# Reading an Antibody Interface with Carboxymuconolactone Decarboxylase

The target was carboxymuconolactone decarboxylase, or possibly one domain of it: MDAKVDAYKEGMAQMGNELPRVTEAYHAFTGECFADGALNAKQKQLIALGIGLFANNEICTLYHVEEAISSGASDQEIMETAAVAAALGGGHAMSQGVTRLRQALHGKKQIQ

The starting binder was an antibody Fv: VH: QVQLQESGPGLVKPSETLSLTCTVSGFSISDDQWHWVRQAPGKGLEWLGVIFSDGRTHYNTPFTSRLTISVDTSKNQFSLKLSSVTAADTAVYYCARIYNGAFAHWGQGTLVTVSS VL: EIVLTQSPDFQSVTPKEKVTITCRASQSIIYKLHWYQQKPDQSPKLLIKHASTLASGIPSRFSGSGSGTDFTLTINSLEAEDAATYYCQQRDSLIYTFGQGTKLEIK

Structure prediction before any mutation:
Amino acid sequence: MDAKVDAYKEGMAQMGNELPRVTEAYHAFTGECFADGALNAKQKQLIALGIGLFANNEICTLYHVEEAISSGASDQEIMETAAVAAALGGGHAMSQGVTRLRQALHGKKQIQ
Amino acid sequence: QVQLQESGPGLVKPSETLSLTCTVSGFSISDDQWHWVRQAPGKGLEWLGVIFSDGRTHYNTPFTSRLTISVDTSKNQFSLKLSSVTAADTAVYYCARIYNGAFAHWGQGTLVTVSS
Amino acid sequence: EIVLTQSPDFQSVTPKEKVTITCRASQSIIYKLHWYQQKPDQSPKLLIKHASTLASGIPSRFSGSGSGTDFTLTINSLEAEDAATYYCQQRDSLIYTFGQGTKLEIK
Repeated sequence: MDAKVDAYKEGMAQMGNELPRVTEAYHAFTGECFADGALNAKQKQLIALGIGLFANNEICTLYHVEEAISSGASDQEIMETAAVAAALGGGHAMSQGVTRLRQALHGKKQIQ
Repeated sequence: QVQLQESGPGLVKPSETLSLTCTVSGFSISDDQWHWVRQAPGKGLEWLGVIFSDGRTHYNTPFTSRLTISVDTSKNQFSLKLSSVTAADTAVYYCARIYNGAFAHWGQGTLVTVSS
Repeated sequence: EIVLTQSPDFQSVTPKEKVTITCRASQSIIYKLHWYQQKPDQSPKLLIKHASTLASGIPSRFSGSGSGTDFTLTINSLEAEDAATYYCQQRDSLIYTFGQGTKLEIK
């Protein structure tokens, strides 16, 4: 068990003492989000892992990789999820370069 | 509707191998994870292990050396083998399926008695 | 390994009364605690998942609460058919554990 995930779990227990209705509502909501549906629990945990990687959230990443493993994800599926997150990281910057940034450069030339 | 049904011998001699099969209907075994749980007479529930659809397994610590869970996708079945049994392994054995994080589907259970 | 300790082990109860069963985890499991009912010679039946969510088809007299380490199953107006053994259960990593059980009998 990763020590940072354990600290998060203890922090959520303390939040439950301080704001019990908020915590209960939050966990009911997330429980339904990750429930099996058109996407099964494994697929949903891998999506969450990718989001955590892209957002650079260490606790989210560690938590959801454990949940993905427990839902049956293989090492290869986990690494492919990381590759998707990396592709989006690159695309995040490139998409601005080939659209909005290029338009901003074009606009400055037209003013001149 | 998902249905689970255990089958196998009800009597096993000490030191031999306990072997059970769970037949799954109403759902494809290749798309989920499948569990074995047991209950000694008059005692509580004890989780034994899980098999994932790709054949990977994970066993409860006391059973790592004796337990084998396997899957036969062509028959939509998964199986349990517990080697070197003793009287302590006498129990009702259940197969079960996790849905939405909890054991939502259980077989009816089959009693296996370990006796000379 | 996370140990689940239920209280009480046994309770003799009267119909129409409110019954409370507790489950304590040795480490925080946030909200990932589930409750099962098992009648004699029957398979366990899921009652409550994720601490407080009723399973499909379960009567509203059953409720669950708690988070972290301390969890409660409540039967608000006990019926005779509720005589059973109740188990809590959690998963940590790939290890599943059950509480020792709480047996309810009708007086």

Antibody residues are marked HC (heavy chain) or LC (light chain) and numbered sequentially along each chain; unmarked residues belong to the target. All structures and effects on binding were computational predictions, not measurements.

The site combined helices, bearing Lys9, Glu10, His27, Tyr63, Glu67 and Ser70, with loops around Asp36 and Gly72. The light chain mainly faced the helices, and the heavy chain the loops. Each variant was compared with the reference, the best design up to that point, beginning with the starting Fv.

## The Asp36 loop and the Lys9 helix

The first variant was HC N100Y + LC S93K. HC Asn100, in CDR-H3, had rested against Ala35 and hydrogen-bonded with Asp36, while the backbone of LC Ser93, in CDR-L3, had bonded to Ser70. Predicted affinity was about the same, and the reference stayed. HC Tyr100 lay along Ala35, Asp36 and Gly37 without the hydrogen bonds, and LC Lys93 formed a salt bridge with Asp6. Among other shifts, LC Arg91 lost its bonds to Glu67 and Ser70, so gains and losses may have cancelled.

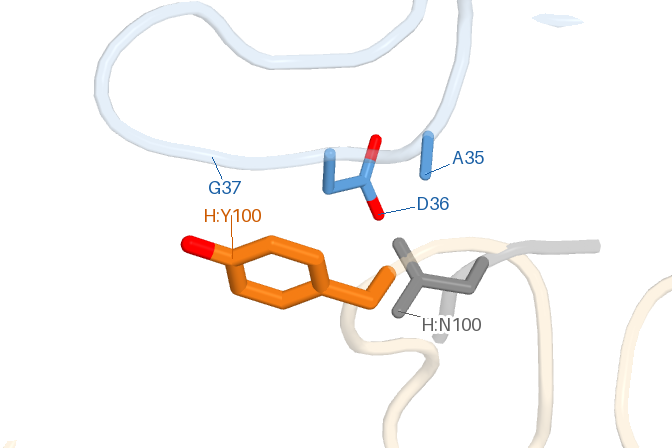
HC N100Y is shown by Ala35, Asp36 and Gly37, with the old side chain gray, the new one orange and target residues blue. Each close-up shows one of several predicted models, with close polar atoms joined by dashes; some don't hold up in repeat predictions, and the text doesn't count them.

LC S28W + LC D92I replaced two polar residues with hydrophobic ones. LC Ser28, in CDR-L1, had hydrogen-bonded with Lys9 and Glu10, and LC Asp92 had paired with Lys9 while lying near the like charge of Glu66. This variant was predicted to bind more weakly and was dropped. It could not be placed reliably on the target, so crowding by tryptophan and loss of the salt bridge remained only possible causes.

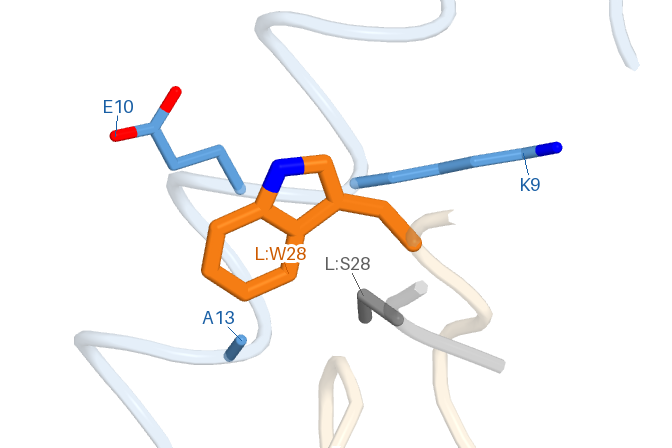
LC S28W is shown with Lys9, Glu10 and Ala13.

LC S28D changed only that serine beside Lys9 and Glu10. Predicted affinity decreased, and serine was kept. No dependable structure emerged, but a carboxylate might have been repelled by Glu10. Unlike a hydroxyl, it also cannot donate a hydrogen bond to a backbone carbonyl.

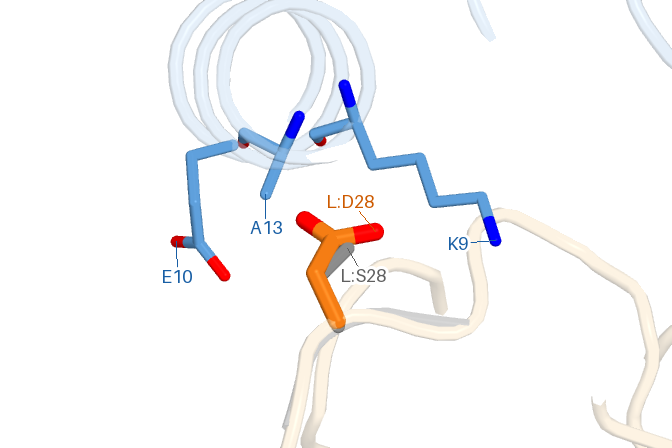
LC S28D is laid onto the earlier design's pose beside Lys9, Glu10 and Ala13.

## Around Gly72, Ser70 and His27

HC R56T + LC S93R altered the CDR-H2 arginine that had bonded to the backbone of Gly72 and Ala73 and touched Ser74, along with the serine next to Ser70. Little change in affinity was predicted, and neither substitution was adopted. HC Thr56 made no lasting contact. LC Arg93 kept the backbone bond to Ser70, touched Met1 and formed salt bridges with Asp6 and Glu66, though it sat near the positive Lys9. A gain on one chain may have masked a loss on the other.

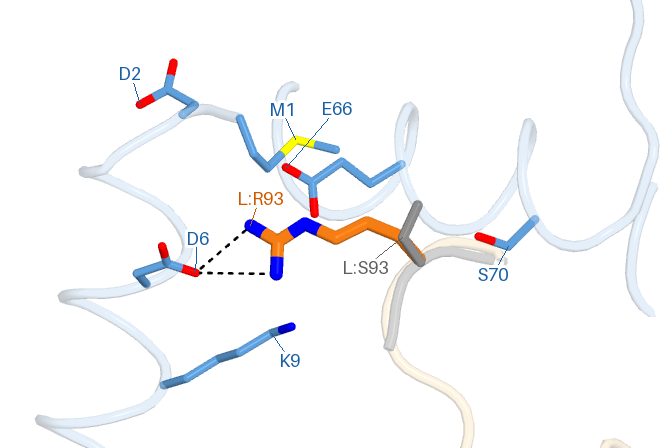
LC S93R is shown among Met1, Asp6, Lys9, Glu66 and Ser70.

LC I30F + LC S93A enlarged an isoleucine nestled against Lys9, His27 and Tyr63, and trimmed the serine by Ser70. Predicted affinity held roughly level, leaving the reference in place. LC Phe30 touched Tyr8, Met12, His27 and Tyr63, but LC Ser28 lost its hydrogen bonds, perhaps offsetting the new packing. LC Ala93 still bonded to Ser70, since a backbone bond needs no side-chain hydroxyl.

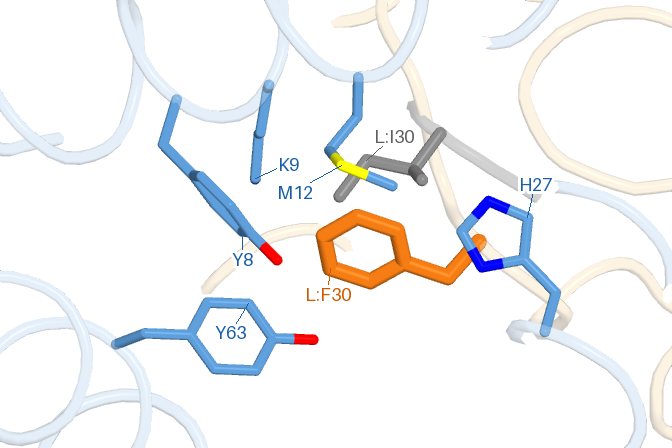
LC I30F is shown with Tyr8, Lys9, Met12, His27 and Tyr63.

In HC R56T + LC L94N, the arginine on the Gly72 loop was replaced together with a leucine that had leaned on Ser70. The pair was expected to hurt binding and was set aside. Its pose was uncertain. Either shortening the arginine or making the leucine's position polar could have been responsible.

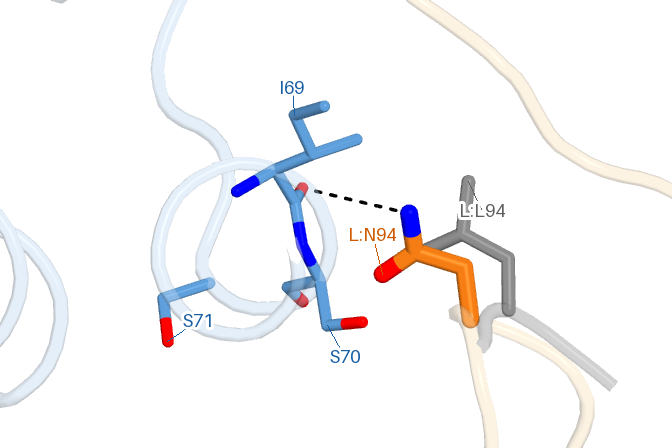
LC L94N is shown near Ile69, Ser70 and Ser71.

HC F52E exchanged a CDR-H2 ring that had covered Ser71 and Gly72 for an acid. Predicted affinity was lower, so phenylalanine stayed. Although the new contacts could not be established, a plausible reading was that a flat ring suited the exposed backbone around glycine, whereas glutamate would have had to shed water without a positive partner.

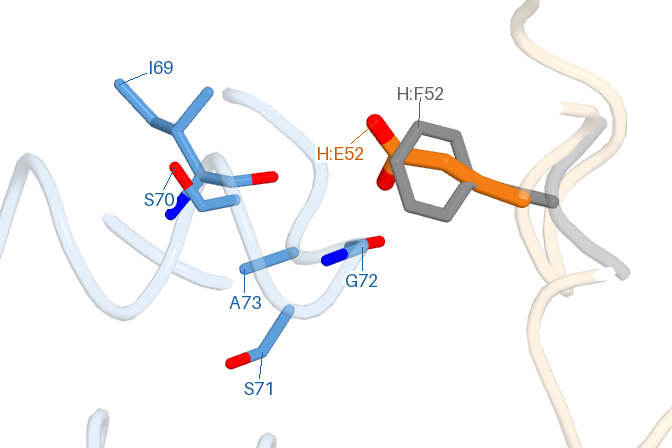
HC F52E is overlaid on the earlier design's pose beside Ile69 through Ala73.

LC Y31Q + LC K32N changed neighbors in CDR-L1. LC Tyr31 had packed against His27, while LC Lys32 had made a hydrogen bond to Tyr63 and a salt bridge with Glu67. The combination was expected to reduce affinity and went no further. No reliable pose was obtained, but two neutral amides probably could not replace an aromatic surface and a positive charge.

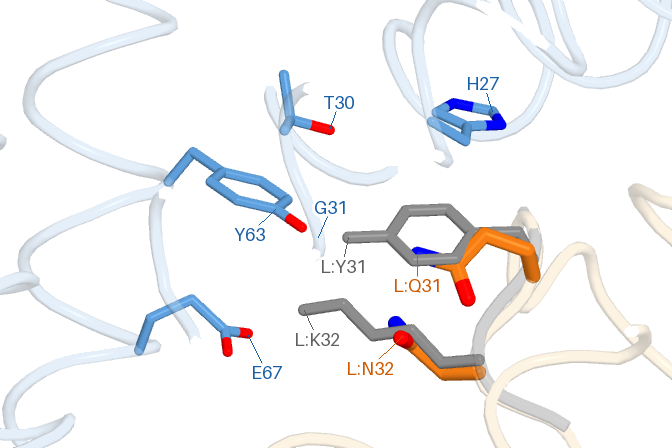
LC Y31Q + LC K32N is shown with His27, Thr30, Gly31, Tyr63 and Glu67.

## Ser71 and the rim near Ala28

HC Q33N + LC S93T made two conservative substitutions. HC Gln33, in CDR-H1, had only grazed Ser70 and Ser71, and LC Ser93 had its backbone bond to Ser70. Predicted affinity increased, and this variant became the reference. HC Asn33 hydrogen-bonded to the backbone of Ser71, whereas LC Thr93 merely brushed Lys9. LC Arg91 lost contact with Ser70, and LC Ser28 lost its bond to Glu10. The shorter amide may have been placed well enough to outweigh these losses, though neither substitution was tested alone.

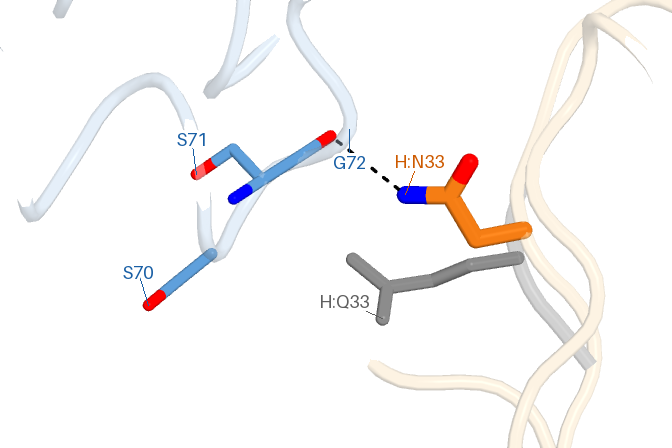
HC Q33N is shown beside Ser70, Ser71 and Gly72.

LC T53M lengthened a CDR-L2 residue that had scarcely reached Ala28 and Glu32. Predicted affinity was essentially unchanged, and threonine was retained. Methionine did pack against both residues, but contact at the rim may have been worth too little to repay restraining a flexible side chain.

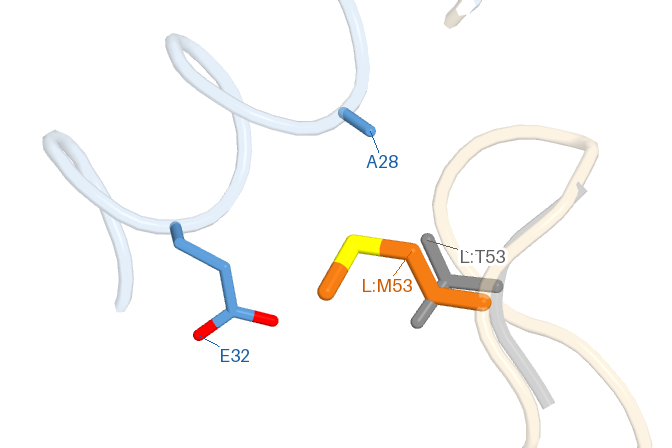
LC T53M is shown with Ala28 and Glu32.

HC N33L replaced the asparagine bonded to the Ser71 backbone with a similarly sized nonpolar residue. The variant was predicted to bind more weakly, and asparagine stayed. Its placement was unresolved, but leucine's side chain cannot hydrogen-bond, which suggested that this position depended on a well-placed polar group.

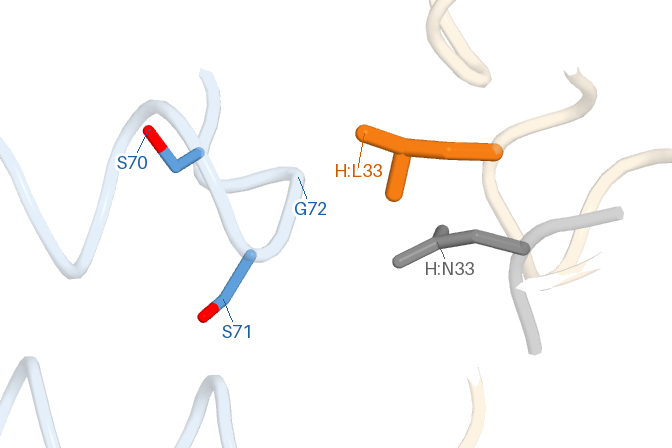
HC N33L is shown beside Ser70, Ser71 and Gly72.

## CDR-H3 and the surface around Asp36

HC Y99R + LC I95L changed a tyrosine lying against Asp36 and an isoleucine with no consistent target contact. The pair was expected to enhance affinity, and both substitutions entered the reference. HC Arg99 preserved the packing against Asp36 and added a salt bridge, while LC Leu95 still made no steady contact. Charge pairing was the likelier explanation, although an indirect effect of leucine could not be excluded.

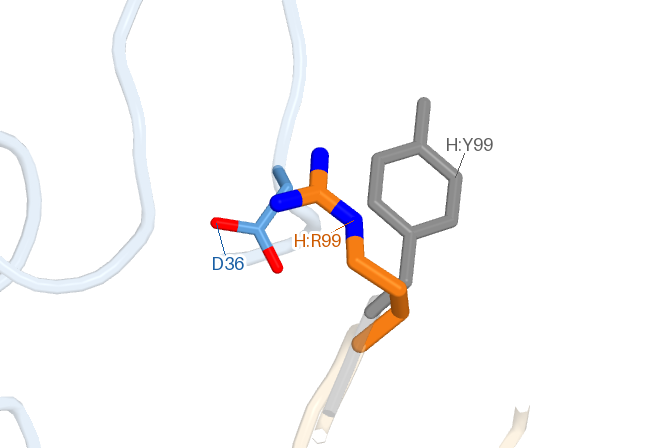
HC Y99R is shown with Asp36.

HC G101Y put an aromatic side chain on a CDR-H3 position that had no regular contact with the target. This variant was predicted to bind more tightly and became the reference. HC Tyr101 packed against Phe34 and Ala41 and hydrogen-bonded to Gln45 and the Phe34 backbone. As a lone substitution it could take the credit, probably because the ring filled unused space while the hydroxyl found polar partners.

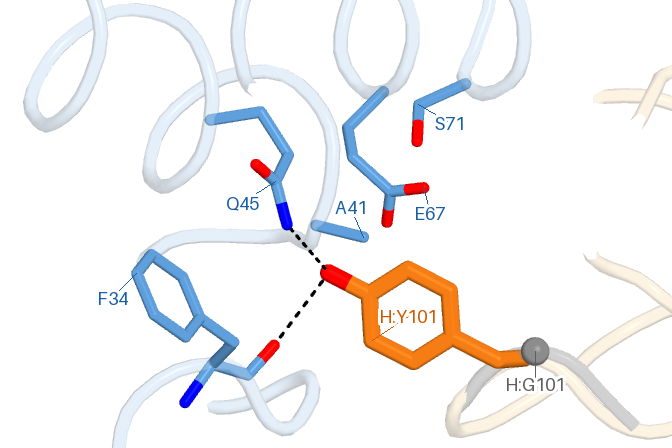
HC G101Y is shown among Phe34, Ala41, Gln45, Glu67 and Ser71.

HC R99E + LC Y31S reversed the charge paired with Asp36 and shrank the tyrosine against His27. Predicted affinity decreased, and the reference stood. HC Glu99 hardly reached Asp36, while LC Ser31 still touched His27, and LC Ile30 traded contact with Met12 for His27. Replacing a salt bridge with like charges probably contributed, but the missing ring may also have mattered.

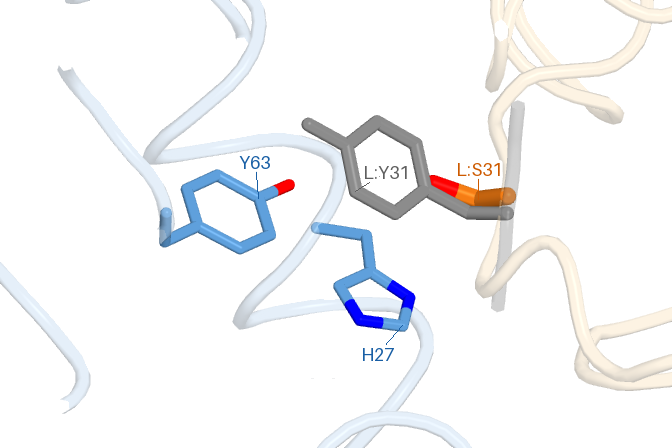
LC Y31S is shown with His27 and Tyr63.

HC R56T + HC R99Y replaced two arginines, one contacting Ser74 and the Gly72 backbone, the other paired with Asp36. Predicted affinity was far lower, and the variant was discarded. HC Thr56 had no stable contact, and HC Tyr99 touched Asp36 without a salt bridge. Loosening the hold on both target loops at once could explain the large drop, though each substitution's share was unknown.

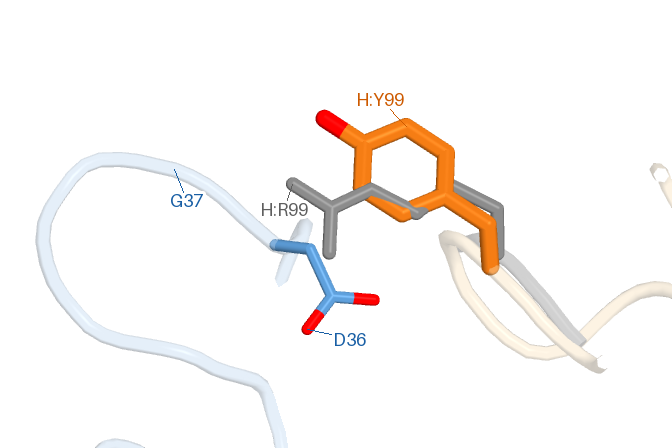
HC R99Y is shown beside Asp36 and Gly37.

## The whole interface

The best design carried HC Q33N + HC Y99R + HC G101Y + LC S93T + LC I95L. Its predicted affinity was far higher than the starting Fv's, and its interface was modelled with moderate confidence.

Its sequence was: VH: QVQLQESGPGLVKPSETLSLTCTVSGFSISDDNWHWVRQAPGKGLEWLGVIFSDGRTHYNTPFTSRLTISVDTSKNQFSLKLSSVTAADTAVYYCARIRNYAFAHWGQGTLVTVSS VL: EIVLTQSPDFQSVTPKEKVTITCRASQSIIYKLHWYQQKPDQSPKLLIKHASTLASGIPSRFSGSGSGTDFTLTINSLEAEDAATYYCQQRDTLLYTFGQGTKLEIK

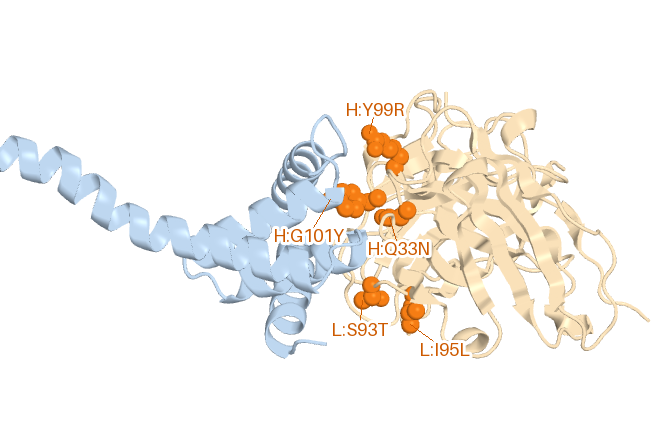
The final complex is shown with the target pale blue, the binder pale orange and side chains that differ from the start as orange spheres.

On the heavy chain, the predictions favored a positive residue at HC 99 facing Asp36, a tyrosine at HC 101 reaching Phe34 and Gln45, a short amide at HC 33 for the Ser71 backbone, and an aromatic ring at HC 52 over Gly72. On the light chain, they favored a small hydroxyl at HC-distal LC 28. Evidence from paired substitutions also supported keeping HC Arg56 on the Gly72 loop, LC Tyr31 against His27, LC Lys32 opposite Glu67 and LC Asp92 opposite Lys9.

The predictions argued against acids at LC 28, HC 52 and probably HC 99, against leucine at HC 33, and especially against removing HC Arg56 and HC Arg99 together. Extra bulk at LC 30, LC 53 or HC 100, and positive charge at LC 93, brought no net predicted benefit in the variants tried.